# Fitting a nanobody to the strand and helix of a YlxR domain

An exposed β-strand offers backbone hydrogen bonds, while a neighboring helix offers hydrophobic side chains mixed with charged ones. A binder spanning both must satisfy each kind of chemistry without disturbing the other. This was the problem posed by a YlxR domain-containing protein from Chloroflexota, approached here with a 125-residue nanobody. All structures and effects came from computation, and none was measured in an experiment.

Target sequence: MYQTKHIPIRTCVGCGAKEPQKNFIKIIRTKEKSIVIKLNNISDKDKSEGRSVYLCRSFNCWTEAIKKGKIERNIKANLSDKDKIIISEYMAKYRL

Starting nanobody: DVQLVESGGGLVNPGGSLRLSCAASGRNFEDLSMGWFRQAPGKEREFVVAILFNGTTYDAVSLEGRFTISRDNAKNTVYLQINSLRPEDTAVYYCASSNVVRVSGLESEGSFDYWGQGTLVTVSS

Folding the sequences together gives this model.
């Protein structure tokens, strides 16, 4: 039996829920100034480092966070309209 | 991990067309961003095209739209259609994949985590 690793608690920027990091979607602005979405499929390679925010797997949490400017504030960058559309299309699987 | 295998390279005449394939192994292919790069003899590897999970594509402006990427999620395969081939298109073509869902920033080698071994395209002169 292997020891379980400690899983950090994070806060959804949309609704404020506090849950293990693995339960969230992570939006990252990388060091190369790219925008990526990371599920809890954590790679041993650390290529997605940068400023980030966590969201519930919930379309509403995404829309609330972007409406209140919390995504852009935490990643210290504006998202283009194209970026917002692409993220919204990804998050649409969590609509309800 | 993802393994990528390119195929479809070969010798073609100028003005011709060629379709390259890239078979991907691994999970969650439909979420992955996929791209094509190329390396001509004596040159640095350069970006050609990329495709996102939703079918949005990005291409190198200098290639004048002659290179079209597409994906078939049912077959875990990405394609590169190359039209109006020129001798300067002679290169080894590499398929690349990220391990995250990319929204932007697809023109850099650093944006991709896995690489195929390449397939050679030779355009006769």
């Amino acid at each position: 039996m292997y020891q379980t690793k400690h899983i950090p608690i994070r806060t959804c920027v949309g609704c404020g829920a506090k849950e293990p990091q693995k339960n969230f979607i992570k939006i990252i602005r990388t060091k190369e100034k790219s925008i990526v979405i990371k599920l809890n499929n954590i790679s041993d390679k650390d290529k997605s480092e940068g400023r980030s925010v966590y969201l519930c797997r919930s379309f509403n949490c995404w829309t609330e966070a972007i409406k209140k400017g919390k995504i852009e504030r935490n990643i210290k960058a504006n998202l283009s309209d194209k970026d917002k559309i692409i993220i919204s299309e990804y998050m649409a699987k969590y609509r309800l | 991990d993802v393994q990528l295998v390119e195929s479809g390279g070969g010798l073609v005449n100028p003005g011709g067309s060629l379709r390259l394939s890239c078979a991907a192994s691994g999970r969650n292919f439909e979420d992955l961003s996929m791209g094509w790069f190329r390396q001509a003899p004596g040159k640095e590897r350069e970006f050609v095209v990329a495709i996102l999970f939703n079918g949005t594509t990005y291409d190198a402006v200098s290639l004048e739209g002659r290179f079209t990427i597409s994906r078939d999620n049912a077959k875990n395969t990405v394609y590169l259609q190359i039209n109006s081939l020129r001798p300067e298109d002679t290169a080894v073509y590499y398929c690349a994949s990220s391990n995250v869902v990319r929204v932007s920033g697809l023109e850099s080698e650093g944006s991709f985590d896995y690489w195929g071994q390449g397939t050679l395209v030779t355009v006769s002169s």

Residues are numbered sequentially along each chain, without an antibody numbering scheme. In the starting model, the nanobody's CDR3 paired with the target strand at I35 and I37. CDR2 lay against the target helix from K82 to Y90, and CDR1 reached target Y90 and K93. Each round edited the template, meaning the best nanobody so far.

## The helix face and the adjoining strand

Round 1 made the CDR1 edit E30S, at a glutamate with no persistent contact with the target. The predicted effect was neutral. Serine made no lasting contact either, suggesting that the negative charge mattered little here.

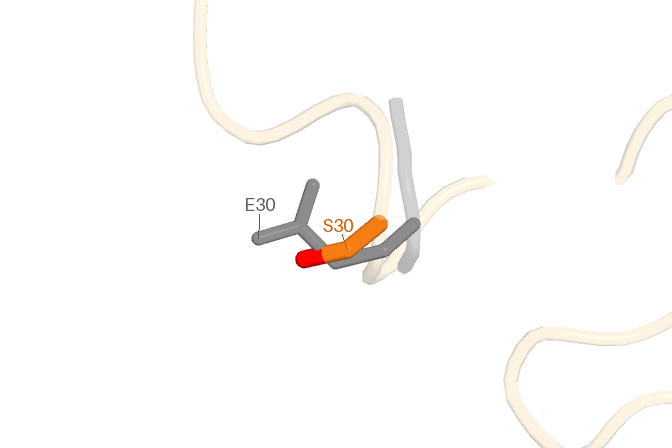
E30S, with no target residue near enough to draw; close-ups show the old side chain in gray, the new in orange and target residues in blue. Throughout, dashed lines are the polar contacts of just the one model drawn; the text counts only contacts that most of the models share.

Round 2 combined N54R/Y58W/S104Q. N54 had hydrogen-bonded to target E89, Y58 had rested against target K82, and S104 had bonded to the backbone of target I35. The combination was predicted to destabilize the complex. R54 bonded to the backbone of E89, W58 also reached target I86, and Q104 kept the strand pairing while trading serine's additional bond to I35 for one to target D83. The larger side chains found contacts but may have fitted less comfortably.

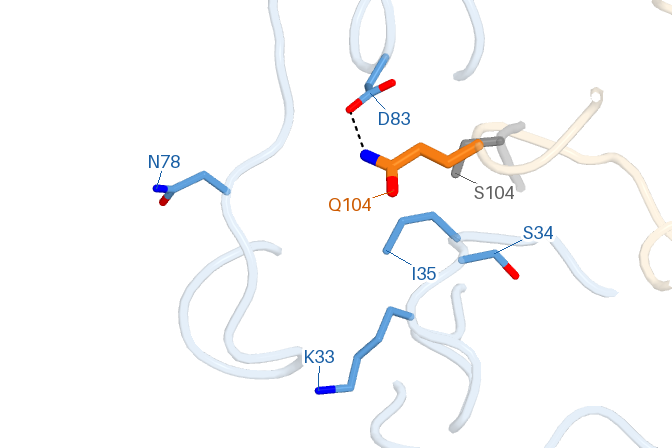
S104Q beside target K33, S34, I35, N78 and D83.

Round 3 introduced L52D/F53R/V101P. L52 had touched target I86, F53 had covered target I86, E89 and Y90, and V101 had paired with target I37 and leaned on Y90. By the model, this variant was far less likely to bind, and it could not be placed reliably. Proline lacks the amide hydrogen used in strand pairing, and the other edits put charges against a largely hydrophobic surface. Either could have contributed.

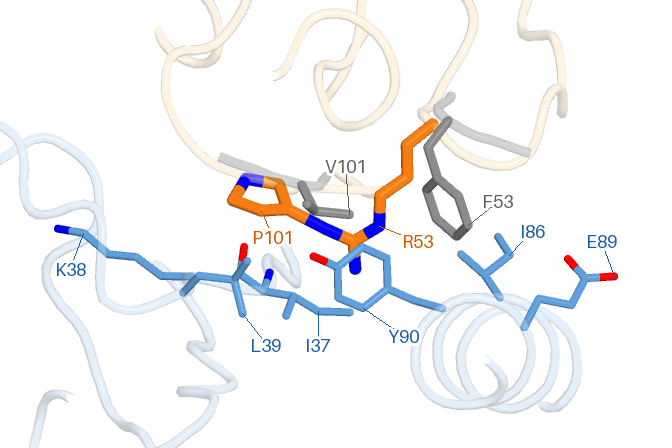
V101P and F53R laid onto the template's pose, near target I37, K38, L39, I86, E89 and Y90.

Round 4 tested L52S alone, shortening the leucine that touched target I86. Predicted binding was essentially unchanged. Serine no longer reached the target, so this hydrophobic contact appeared dispensable.

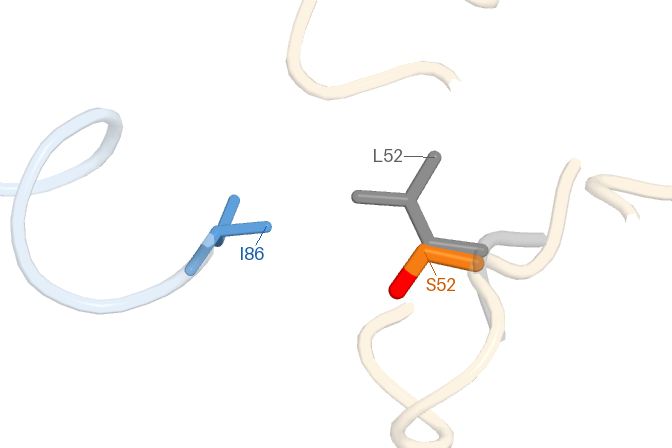
L52S beside target I86.

In round 5, F53Q/Y58H/S111N replaced the aromatic rings on the target helix, at I86, E89 and Y90 and at K82, along with a serine that had no regular contact. The edits were predicted to diminish binding. Q53 retained only target Y90, H58 hydrogen-bonded to K82, and N111 grazed target E32 and S34. Binder D31 also lost Y90 and its salt bridge to target K93. The new polar contacts apparently did not make up for these losses.

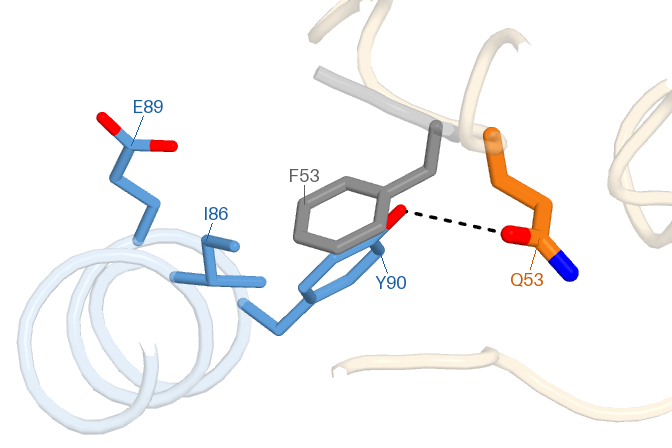
F53Q with target I86, E89 and Y90.

Round 6 tried D31W/Y58W/V101M, changing the partners of target Y90 and K93, of K82, and of I37 and Y90, respectively. The predicted effect was negative. W31 spread over target Y90, K93 and Y94 but could not form the salt bridge, W58 stayed at K82, and M101 extended to target I86. Binder V103 lost target I37, and binder S104 lost its backbone pairing with I35. Extra bulk may have pried the strands apart.

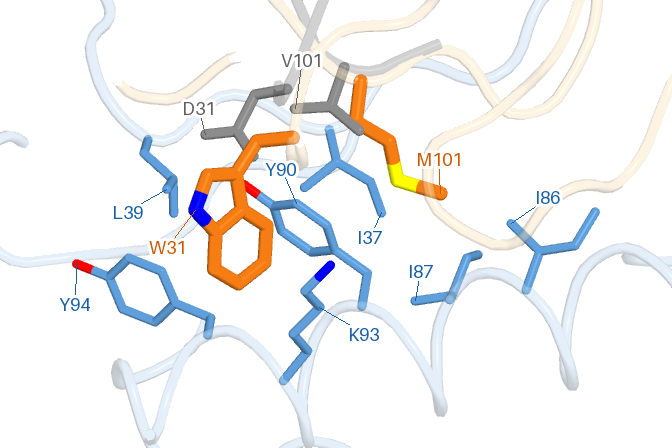
V101M and D31W among target I37, L39, I86, I87, Y90, K93 and Y94.

## The CDR3 loop and the CDR1 edge

Round 7 made L106P/G110S at CDR3 positions that had no sustained contact with the target. The pair was predicted to stabilize the complex and became the template. P106 brushed target E32 and S34, while S110 remained clear. Binder S104 exchanged its additional bond to I35 for one to target D83, and binder L52 and Y58 lost their helix contacts. Adding proline and removing glycine both restrict a backbone, so the loop may have been better held in shape, though neither edit was tested alone.

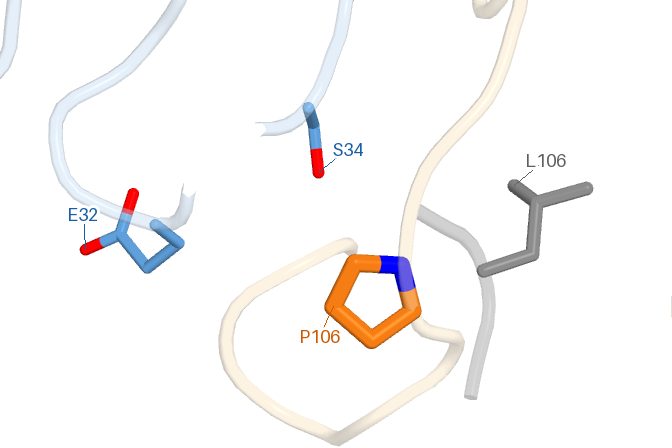
L106P near target E32 and S34.

Round 8 isolated V101R. On the new template, this valine paired with the backbone of target I37 and nestled among target I37, L39 and Y90. Arginine was predicted to diminish binding sharply. The backbone bond survived, but the side chain touched only Y90, while binder D31 lost Y90 and binder F53 lost target I86. A long, charged residue seemed poorly suited to this hydrophobic junction.

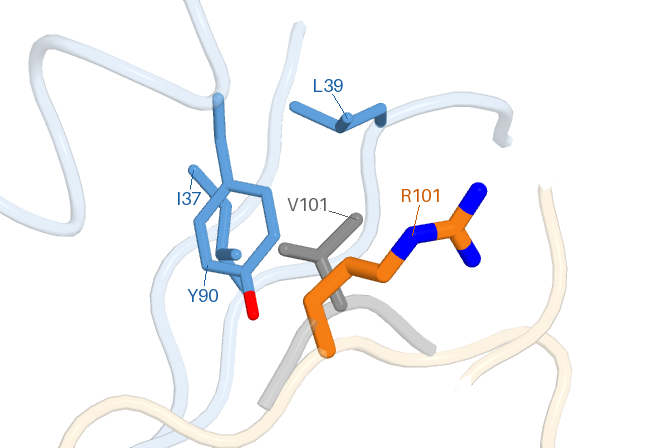
V101R with target I37, L39 and Y90.

Round 9 made the conservative edits R27K/D31E/N54Q. R27 had been free of the target, D31 had engaged target L39, Y90 and K93, and N54 had bonded to target E89. The predicted effect was strongly negative. K27 remained free, E31 held none of the aspartate's contacts, and Q54 merely skimmed target I86 and E89. An extra methylene at 31 and 54 preserved the chemistry but probably misplaced the polar groups.

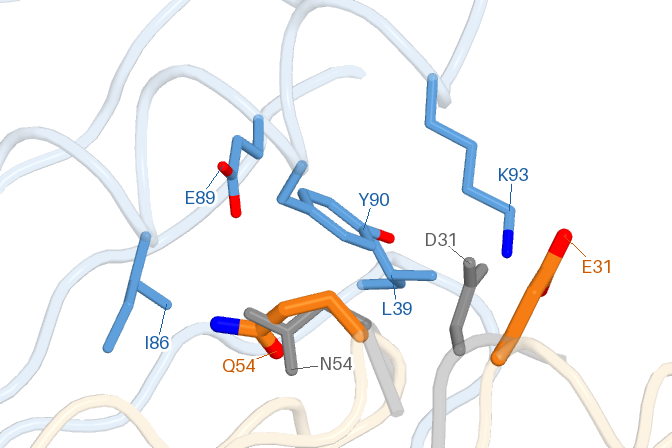
D31E and N54Q near target L39, I86, E89, Y90 and K93.

Round 10 returned to E30S within E30S/S98T/S108T, all at positions lacking a stable target contact. By the model, the variant was more likely to bind, and it was carried forward. The backbone of S30 bonded to target K93, while neither threonine engaged the target. Binder D31 shifted from target Y90 to Y94, gaining a hydrogen bond, and binder L52 regained I86. Binder F53 lost I86, and S104 lost D83. Since E30S alone had been neutral on the earlier template, the gain may have depended on the threonines or on the altered CDR3.

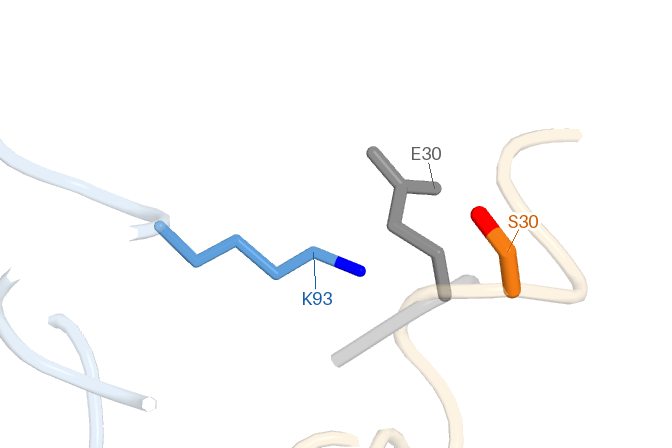
E30S beside target K93.

Round 11 tested N99L, at a CDR3 asparagine that lay against target I42. Leucine was predicted to boost binding, and this variant became the template. L99 made only glancing contact with target Y90, so the contacts did not explain the gain. A nonpolar residue may have supported the loop better.

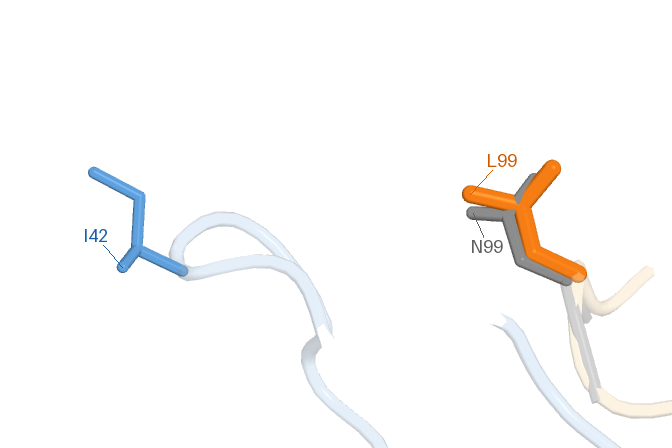
N99L near target I42.

Round 12 introduced S30W/V101Y. S30 had bonded to target K93, and V101 had sat against target I37 and Y90. The edits were predicted to destabilize the complex severely. W30 bonded to K93 through its backbone. Y101 kept the strand pairing and reached target L39, Y90 and Y94, hydrogen-bonding to Y94, but its side chain left I37. That loss echoed V101R, although the tryptophan could also have been responsible.

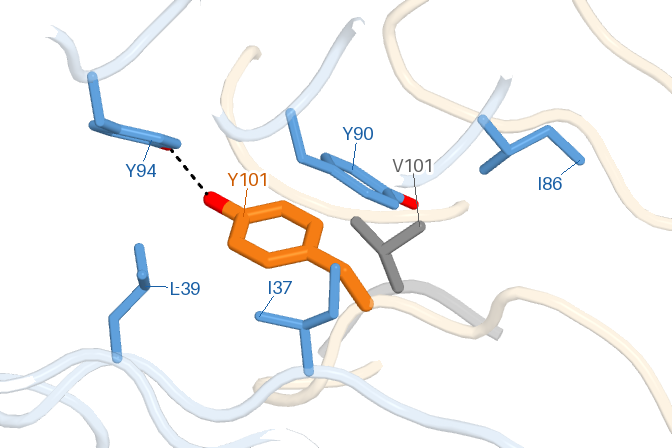
V101Y among target I37, L39, I86, Y90 and Y94.

## The strand pairing and the interface rim

Round 13 made Y114F, removing the hydroxyl from a tyrosine that rested on target K45. The predicted effect was negligible, and the template was retained. F114 did not maintain the contact, which suggested that it contributed little.

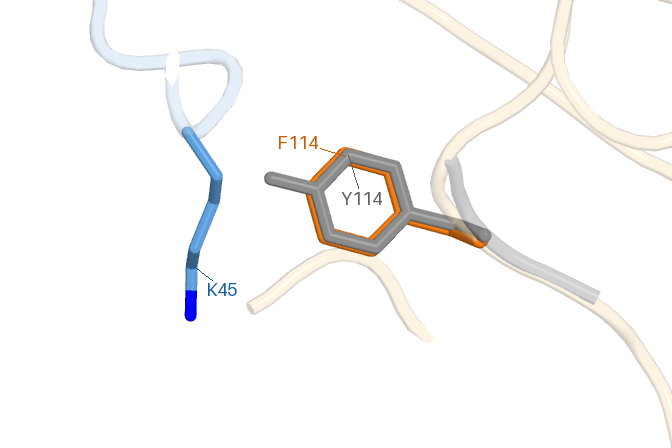
Y114F near target K45.

Round 14 paired Y58F/V101M. Y58 had by then only skirted target K82 and I86, while V101 still held target I37 and Y90. Binding was predicted to diminish greatly. F58 grazed I86 and M101 kept the valine's contacts, leaving no clear explanation. Methionine is more flexible and favors strands less than valine, but its share of the loss was not isolated.

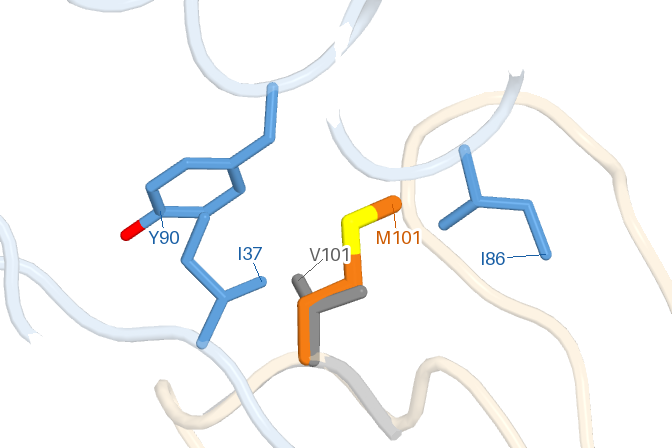
V101M with target I37, I86 and Y90.

Round 15 placed E107Y at a CDR3 position that did not engage the target. By the model, the variant was about as likely to bind as the template. The ring found no partner, consistent with a position outside the interface.

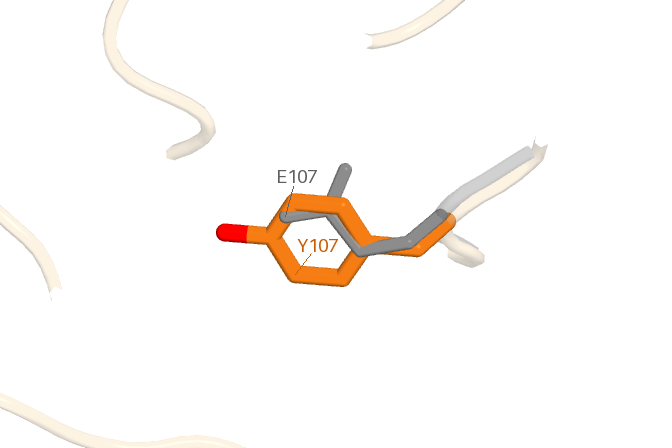
E107Y, with no target residue close enough to show.

Round 16 tested S104T, where the serine backbone paired with target I35. The predicted stability of the complex hardly changed. Threonine kept the pairing and added contact with target I35 and D83, so a methyl group appeared to fit without bringing an advantage.

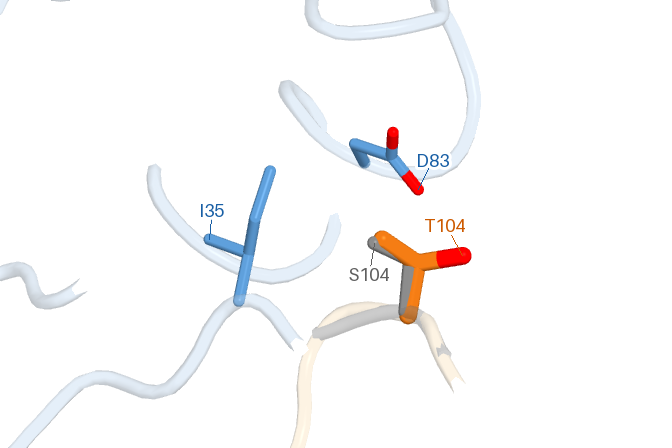
S104T beside target I35 and D83.

Round 17 combined F53W/T56K/Y114R. F53 had covered target E89, Y90 and K93, T56 had lightly touched target K82 and I86, and Y114 had met target K45. The predicted effect was negative. W53 kept the same partners, but K56, lying against I86, brought a positive charge close to K82. R114 left K45, binder L52 lost I86, and binder P106 gained contact with target S34. Repulsion between the lysines was one plausible cause.

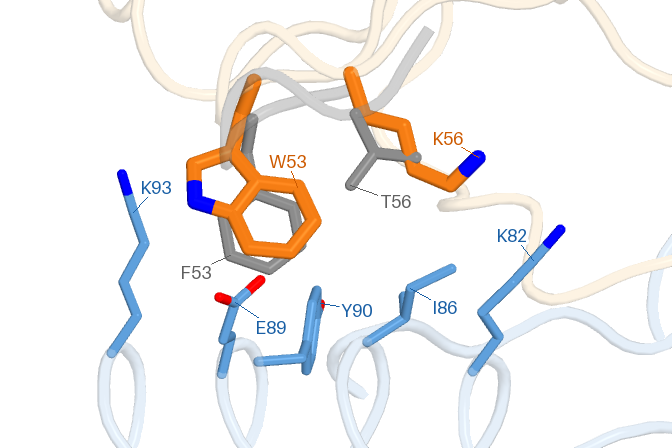
F53W and T56K along target K82, I86, E89, Y90 and K93.

Round 18 made S104L/G105L, at the serine paired with target I35 and a glycine just within reach of target K33 and S34. The pair was predicted to destabilize the complex markedly. L104 kept the pairing and touched target I35, D83, I86 and I87, while L105 brushed S34. Binder V103 gained I86, but P106 lost a backbone bond to S34 and F53 lost target K93. Crowding, or the loss of glycine's backbone freedom, may have distorted the loop.

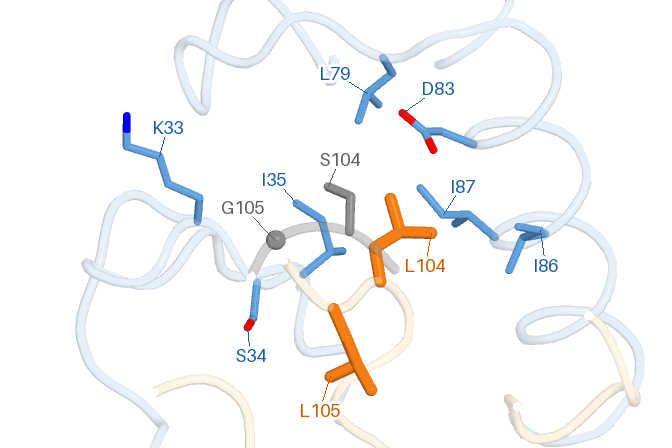
S104L and G105L near target K33, S34, I35, L79, D83, I86 and I87.

Round 19 tried N54M/D113N. N54 had bonded to target E89, and D113 had sat near the like charge of target D44. The variant was less likely to bind, by the model. N113 removed that repulsion and bonded to the backbone of target K45. M54, however, lay against target I86 and E89 without a hydrogen bond, and binder F53 lost E89. The losses on the helix may have outweighed any benefit at the rim.

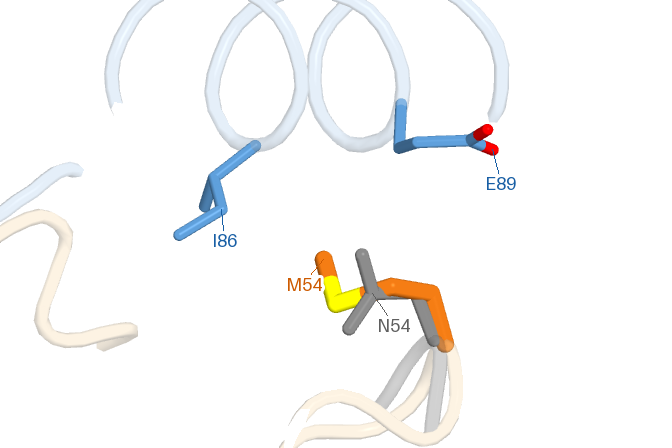
N54M beside target I86 and E89.

## The assembled interface

The best design was the template from round 11, carrying E30S/S98T/N99L/L106P/S108T/G110S. Its interface was modelled with confidence, and it was predicted to be far more likely to bind than the starting nanobody.

Final nanobody: DVQLVESGGGLVNPGGSLRLSCAASGRNFSDLSMGWFRQAPGKEREFVVAILFNGTTYDAVSLEGRFTISRDNAKNTVYLQINSLRPEDTAVYYCASTLVVRVSGPETESSFDYWGQGTLVTVSS

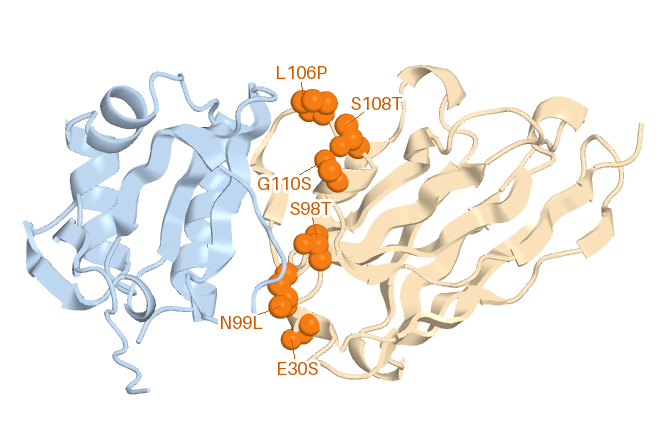
The final complex, with the target in pale blue, the binder in pale orange and side chains that differ from the start as orange spheres.

The predictions favored a CDR3 that paired with target I35 and I37 through the backbones of binder 101, 103 and 104. Compact, β-branched valine suited 101, between target I37 and Y90, and every variant replacing it fared worse. Binder V103, never edited, bridged the strand to target D83 and I87, while V100 lay against target V36, K38 and D46. Position 104 accepted small serine or threonine. Around this core, the model preferred leucine at 99 and the combination of P106 and S110, possibly for loop shape.

On the target helix, the predictions favored short polar residues: binder D31 for K93 and Y94, and binder N54 for E89. Phenylalanine at 53 covered the surface around Y90. These preferences came from combined edits and were therefore less certain. Positions 52, 107 and 114 each tolerated a substitution. The changes to avoid, by the model, were charge or bulk at 101, large residues at 104 and 105, longer side chains at 31 and 54, and probably positive charge beside target K82.